Interviewer: What surface does this minibinder cover on its target, a trafficking protein particle complex subunit from Eumetazoa?

The target sequence is: MALSVAVVGKDNEPLYVHTSSPDTDLKFHYIIHTCLDVIEEKTSSLTKSTQDPRELYLGLLYPTEDYKVYGYVTNTKIKFVIVVDSGNATLRDNDIRMMFRKVHSAYVAMVSNPFYNHGDPIKSTMFQKAVDTLMVTDGP

The 63-residue starting binder is: SSAEERKIAEIKLKKYETYYKDFKKEKYEDFIKNHPEFKGFSKKQIESMLLWIIKFYKKLLNQ

This is the structural model for those sequences.
């Protein structure tokens, strides 16, 4: 169950932002924008000691009082960000990994469309539906 | 997907462009006072974030 999901291009251009509530739209935009510096730090160094160089999942980027922010970077340097409620005790690290794998799979399907121009915002309804499955609290 | 997404994007673009206009013409302290939802954000963070968000919605709308 995610409160926000974002996709960011290799040059840090915003490709997709979904938030669960209009009341928190600005807050999640801020969180996502802020986490780009953290992602850059984790991915720009060849000596990242806590991450396998082939490991796409970056793990928890930072907690806030109310949220946990997780990161993931593809081999083509596309970045995914997932924000969850910090009080959700049922989400384990492997659950977050699965959520990113769903986003990554949907992203790959979306970019396979020959009419998609890389670097453009994601407009695919199939991609949107995949993200929607992550935003509901009912669970699997 | 295009018509509803376009409407939402237009609303959000106008929202963030209005924030940016106010940010540029008001002193930082007055901007925060008038827009308390930005409380705790630095001046540099507000500017870079607003430009980033505006860039996204402009590109989504092909502007």
């Amino acid at each position: 169950m995610a409160l926000s999901v974002a996709v960011v291009g290799k040059d840090n251009e915003p490709l997709y932002v979904h938030t669960s509530s209009p009341d928190t739209d600005l807050k999640f935009h801020y969180i996502i924008h802020t986490c780009l510096d953290v992602i850059e730090e984790k991915t720009s160094s060849l000596t990242k000691s806590t991450q396998d160089p082939r490991e796409l999942y970056l793990g928890l980027l930072y907690p806030t009082e109310d949220y946990k922010v997780y990161g993931y970077v593809t081999n083509t340097k596309i970045k995914f960000v997932i924000v969850v409620d910090s009080g959700n005790a049922t989400l384990r690290d492997n659950d977050i990994r699965m959520m990113f794998r769903k986003v990554h799979s949907a992203y790959v399907a979306m970019v396979s469309n020959p009419f998609y121009n890389h670097g453009d915002p994601i407009k695919s309804t199939m991609f949107q539906k995949a993200v929607d499955t992550l935003m509901v609290t009912d669970g699997p | 997907s295009s018509a509803e997404e376009r409407k939402i994007a237009e609303i959000k673009l106008k929202k963030y462009e209005t924030y940016y206009k106010d940010f540029k013409k008001e002193k930082y302290e007055d901007f925060i006072k008038n827009h308390p939802e930005f409380k705790g954000f630095s001046k540099k963070q507000i500017e870079s974030m607003l430009l980033w968000i505006i860039k996204f919605y402009k590109k989504l709308l092909n502007q």

Designer: It covers a target helix running from Asp25 to Asp37, a neighbouring strand, and loops around Pro14 and Pro121. The binder's third helix makes most of the contacts. All structures and binding outcomes here are computed predictions, not measurements.

Interviewer: Binder Phe56 rests against target Pro14, Leu15, Tyr16 and Pro121. How does glutamine in its place affect binding energetics?

Designer: Predicted binding becomes far less favourable, and the variant cannot be placed reliably. A flexible, polar side chain probably cannot cover this patch as a ring does.

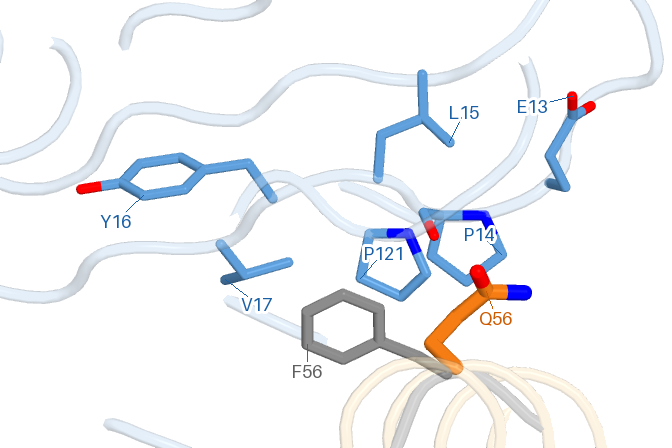
Glutamine in place of Phe56, overlaid on the earlier pose near target Pro14, Leu15 and Tyr16, with the old side chain gray, the new one orange and target residues blue. These views use one predicted model apiece and draw its polar contacts as dashes; some don't hold up in repeat predictions, and the text doesn't count them.

Interviewer: Binder Glu5 only grazes target Gln128. Is affinity lower or higher with phenylalanine there?

Designer: Neither; it is predicted to be essentially the same. The ring leans on Gln128, but this peripheral contact seems to add little. The starting design stays.

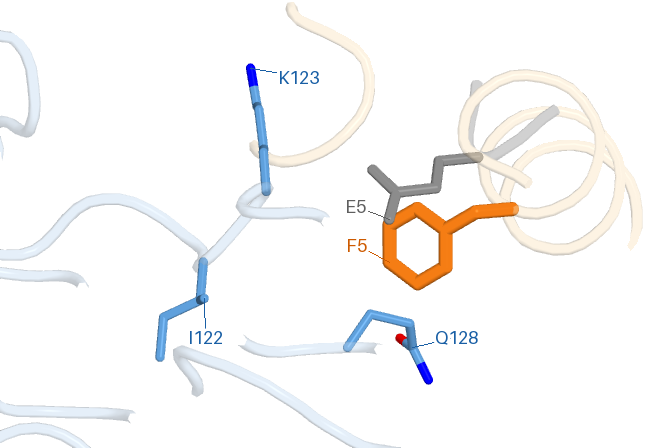
Phenylalanine in place of Glu5, with target Ile122, Lys123 and Gln128.

Interviewer: Characterise the effect of alanine in place of Ser1, which has no lasting contact, together with threonine in place of Gln45, which brushes target Tyr30.

Designer: Neutral: modelled binding is about the same. Ala1 stays free, Thr45 settles against Tyr30, and binder Asn62 gains a hydrogen bond to target Lys123. Neither mutation is kept.

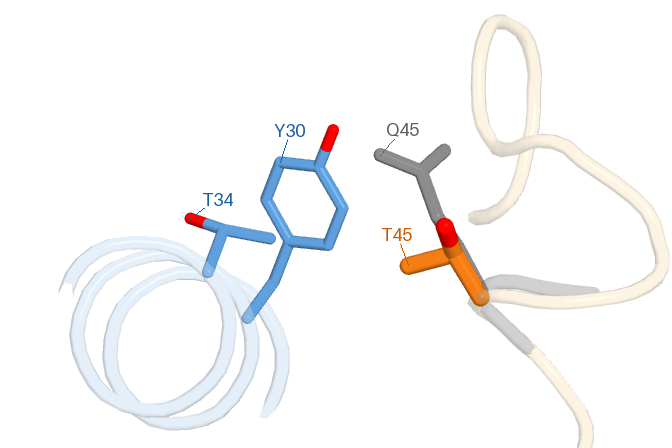
Threonine in place of Gln45, with target Tyr30 and Thr34.

Interviewer: Binder Glu37 lies against target Leu26. What does histidine there do to the bound state?

Designer: It is predicted to be strongly destabilised. His37 hardly reaches Leu26, and binder Lys12 loses its salt bridge to target Asp25, though binder Gln63 gains a hydrogen bond to target Asp120. These shifts do not clearly explain so large a loss.

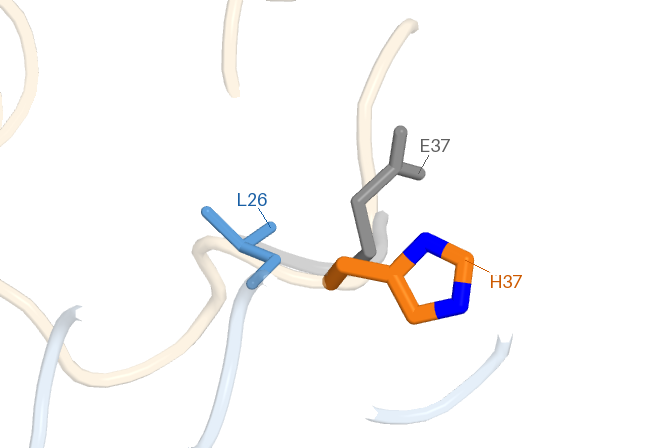
Histidine in place of Glu37, with target Leu26.

Interviewer: Might glycine in place of Ser1, at the binder's free tip, make it bind more poorly?

Designer: No; binding should be similar. Glycine makes no lasting contact either, so the starting design remains.

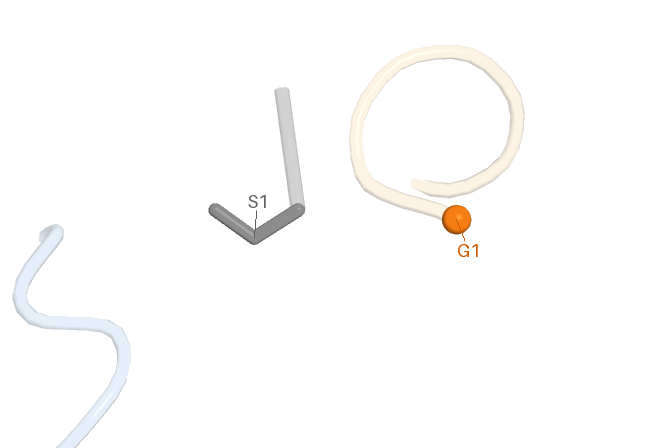
Glycine in place of Ser1, with the old binder overlaid on the new pose and no target residue close enough to show.

Interviewer: Binder Lys59 hydrogen-bonds to the target's Gly119 backbone, forms a salt bridge with Asp120 and touches Pro121. Is phenylalanine there harmful or helpful?

Designer: Very harmful in the prediction, which finds no dependable binding arrangement. Phenylalanine offers neither a charge nor a hydrogen-bond donor, which this acidic loop probably needs.

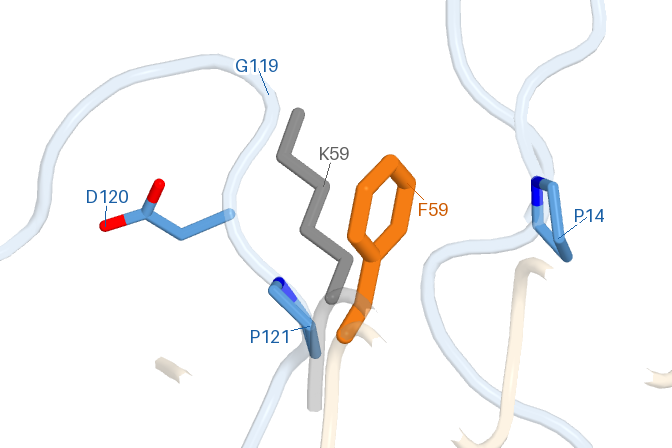
Phenylalanine in place of Lys59, with target Gly119, Asp120 and Pro121.

Interviewer: How does tyrosine in place of Phe56, on the target's Pro14 patch, affect binding energetics?

Designer: Predicted binding becomes more favourable, making this the best design so far. The ring keeps its packing and adds contact with target Val17, including a hydrogen bond to its backbone. The hydroxyl probably supplies that bond while the ring preserves the fit. Elsewhere, binder Asn62 bonds to target Lys123, and binder Lys12 loses its salt bridge.

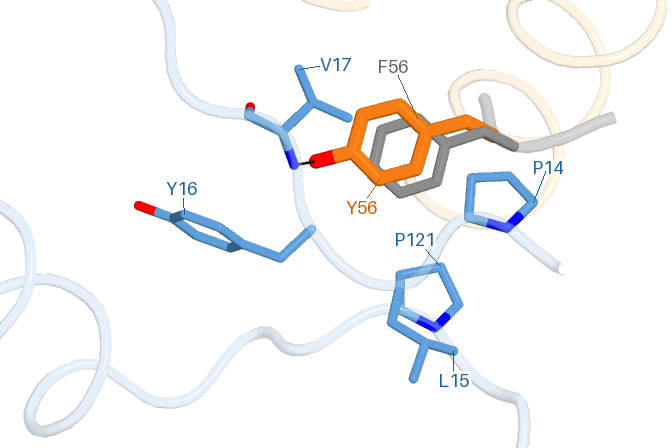
Tyrosine in place of Phe56, with target Pro14, Leu15, Tyr16 and Val17.

Interviewer: Binder Ser48 now just skims target His33, while Lys59 holds the target's Gly119 to Pro121 loop. Is affinity lower or higher with alanine in place of Ser48 and arginine in place of Lys59?

Designer: Higher, by prediction, so both join Tyr56 in the best design so far. Ala48 still skims His33, and Arg59 keeps the lysine's interactions. Binder Met49 takes over packing against target His29 from binder Tyr57. Alanine may steady the helix, and arginine may suit the carboxylate, but their effects cannot be separated.

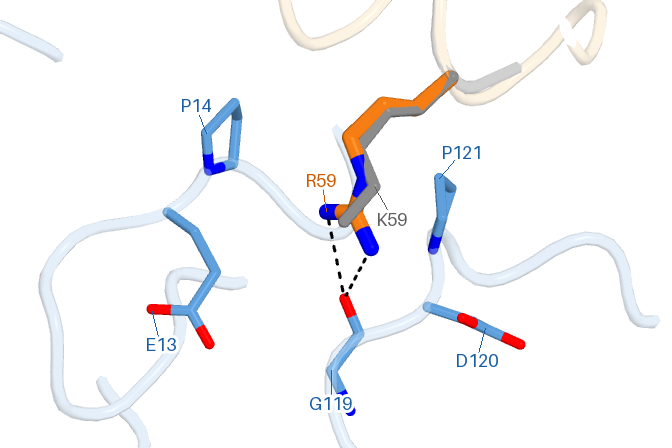
Arginine in place of Lys59, with target Gly119, Asp120 and Pro121.

Interviewer: Binder Met49 nestles among target Leu26, His29, Tyr30 and His33. Characterise the effect of isoleucine there.

Designer: Unfavourable: predicted binding suffers. Ile49 keeps Tyr30 and His33 but loses Leu26 and His29, and nearby contacts rearrange. The shorter, branched side chain probably lacks methionine's reach.

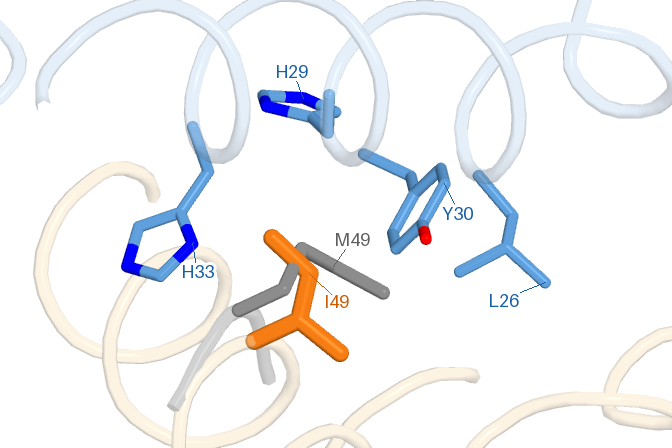
Isoleucine in place of Met49, with target Leu26, His29, Tyr30 and His33.

Interviewer: Binder Tyr16 hydrogen-bonds to target Asp25 and the Leu26 backbone, and touches His29. What happens to the bound state with asparagine in its place, plus tyrosine in place of Glu5, near target Gln128?

Designer: Its predicted stability is roughly unaltered, so neither is kept. Asn16 retains only a faint touch on His29, while Tyr5 rests on Gln128. Binder Lys12 replaces Lys15 as Asp25's partner, and binder Tyr57 loses its hydrogen bond to His29. Either Tyr16 is dispensable or the gains offset the losses.

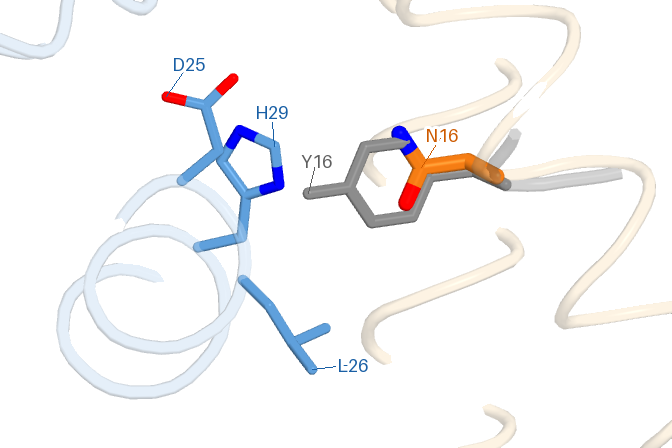
Asparagine in place of Tyr16, with target Asp25, Leu26 and His29.

Interviewer: Binder Asn62 hydrogen-bonds to target Lys123. Might tyrosine there bind more poorly?

Designer: No; similar binding is expected, and Asn62 stays. Tyr62 finds no stable partner and binder Arg59 loses its salt bridge, but the backbone of binder Gln63 picks up Lys123. The tail seems to have interchangeable ways of holding on.

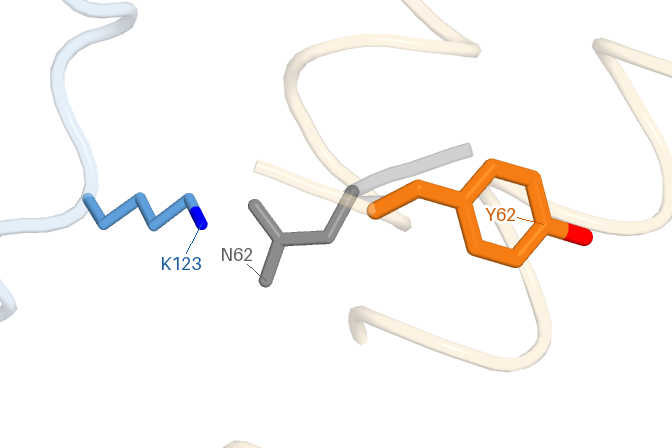
Tyrosine in place of Asn62, with target Lys123.

Interviewer: Binder Phe41 leans on target Tyr30, and Lys55 grazes target Glu13 and Pro14. Is glycine in place of Phe41, with glutamine in place of Lys55, harmful or helpful?

Designer: Neither; the pair is predicted to be roughly neutral and is not adopted. Gly41 nearly loses Tyr30, and Gln55 grazes the same residues as lysine. Both positions appear to be secondary.

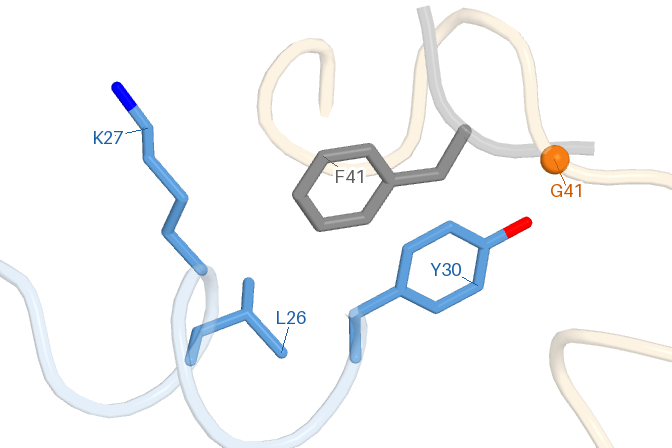
Glycine in place of Phe41, with target Leu26, Lys27 and Tyr30.

Interviewer: How does glutamine in place of Met49, among target Leu26, His29, Tyr30 and His33, affect binding energetics?

Designer: Predicted binding becomes much less favourable. Gln49 holds only Tyr30, and binder Tyr16 loses packing against target Asp25 and His29. Taken with isoleucine, this suggests the site needs both length and nonpolar character.

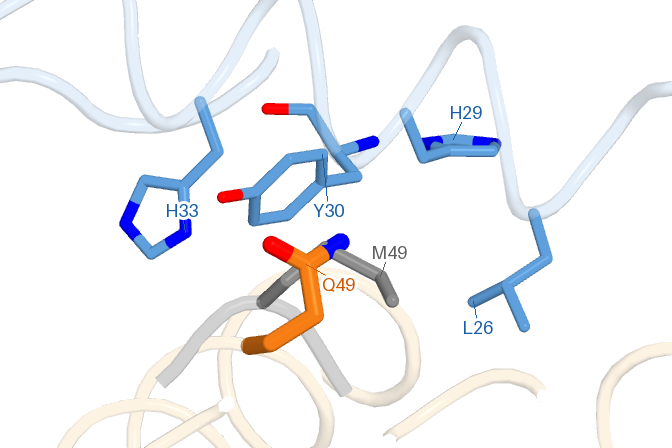
Glutamine in place of Met49, with target Leu26, His29, Tyr30 and His33.

Interviewer: Binder Trp52 sits among target Val8, Pro14, Val17, Ile32, His33 and Leu36, and bonds to the Asn12 backbone. Is affinity lower or higher with tyrosine in its place, plus lysine in place of Arg59, beside target Asp120?

Designer: Far lower, according to the prediction. Tyr52 keeps the hydrogen bond but packs against only Pro14 and His33, and Lys59 lacks the salt bridge. The smaller ring probably underfills the hydrophobic pocket, though both mutations may contribute.

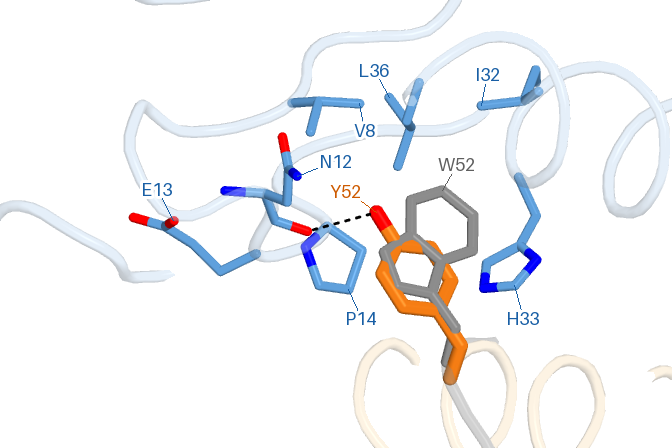
Tyrosine in place of Trp52, with target Val8, Pro14, Ile32, His33 and Leu36.

Interviewer: Binder Ile53 contacts target Val17 and His29. Characterise the effect of glutamine there.

Designer: Very unfavourable: predicted binding suffers badly, and no trustworthy pose emerges. Burying an amide without hydrogen-bond partners is costly, which may be the trouble here.

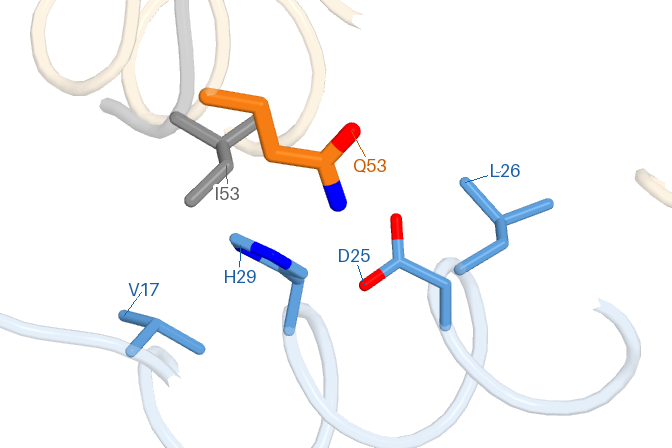
Glutamine in place of Ile53, with target Val17, Leu26 and His29.

Interviewer: Binder Gln45 now rests on target Tyr30. What does phenylalanine there do to the bound state?

Designer: It is strongly destabilised in the model. Yet Phe45 touches target Tyr30, His33 and Thr34, while binder Met49 yields target His29 to binder Tyr57. The contacts give no clear explanation; perhaps the bulky ring unsettles neighbouring packing.

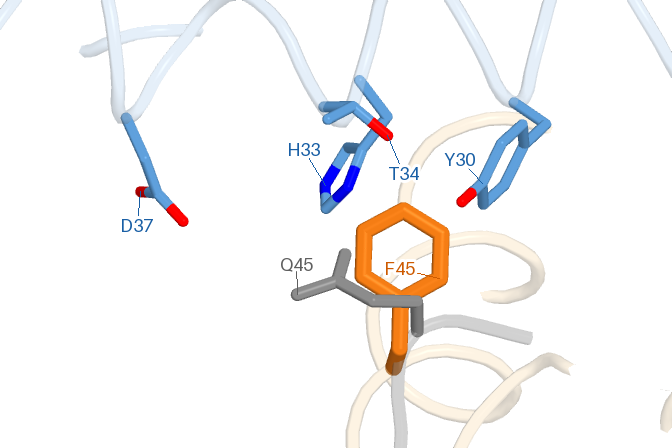
Phenylalanine in place of Gln45, with target Tyr30, His33, Thr34 and Asp37.

Interviewer: Binder Tyr56 covers the target from Pro14 to Val17, and Leu60 holds target Lys123 by packing and a backbone hydrogen bond. Might glutamine in place of Tyr56, with asparagine in place of Leu60, bind more poorly?

Designer: Yes, much poorer binding is expected, with no reliable placement. Glutamine at 56 was already damaging alone, so losing the ring may suffice; the role of Asn60 is unresolved.

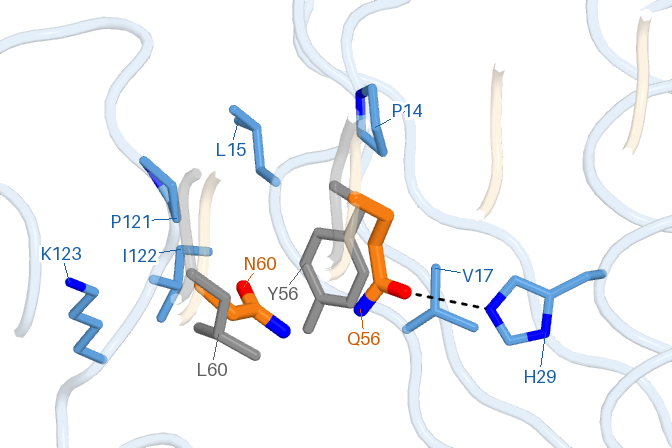
Glutamine in place of Tyr56 and asparagine in place of Leu60, with target Pro14, Val17, Pro121 and Lys123.

Interviewer: Is histidine in place of Gln45, against target Tyr30, harmful or helpful?

Designer: Helpful, as modelled, and it is kept. His45 packs against both Tyr30 and target Thr34. Since threonine changed little and phenylalanine hurt, a compact, polar ring may suit this edge, which lies near target Asp37.

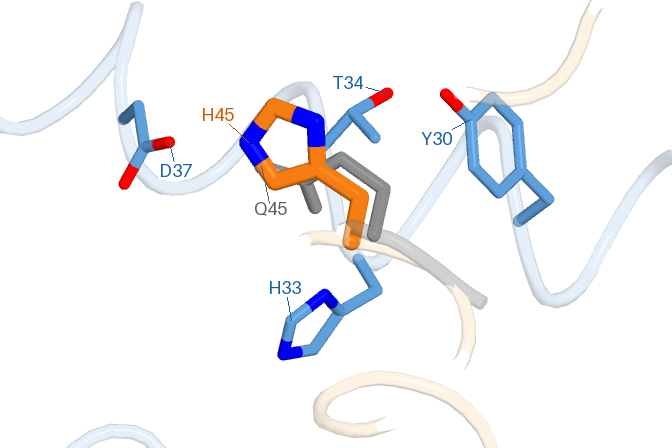
Histidine in place of Gln45, with target Tyr30, His33, Thr34 and Asp37.

Interviewer: Which design is best overall?

Designer: The one carrying His45, Ala48, Tyr56 and Arg59. Its modelled interface is confident, and it is predicted to bind far better than the start.

Its sequence is: SSAEERKIAEIKLKKYETYYKDFKKEKYEDFIKNHPEFKGFSKKHIEAMLLWIIKYYKRLLNQ

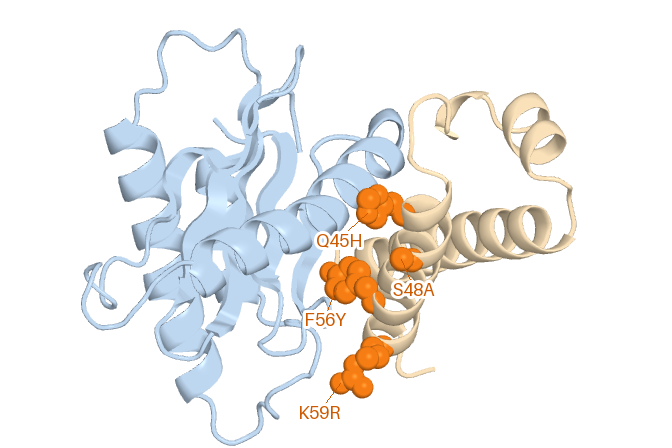
The final complex, with the target pale blue, the binder pale orange and side chains that differ from the start as orange spheres.

Interviewer: What does this target want from a binder?

Designer: The predictions favour a hydrophobic core on the third helix: long, flexible Met49 along the target helix, Ile53 against target Val17 and His29, and probably a ring as large as Trp52 in the pocket. Position 56 needs an aromatic ring, preferably tyrosine, which can bond to the target's Val17 backbone. Around that core they favour a positive hydrogen-bond donor at 59, facing target Gly119 and Asp120, histidine at 45, and retaining Glu37. They argue against glutamine at 49, 53 or 56, isoleucine at 49, histidine at 37, and phenylalanine at 45 or 59. The binder's ends appear tolerant, and extra contact alone does not ensure better predicted binding.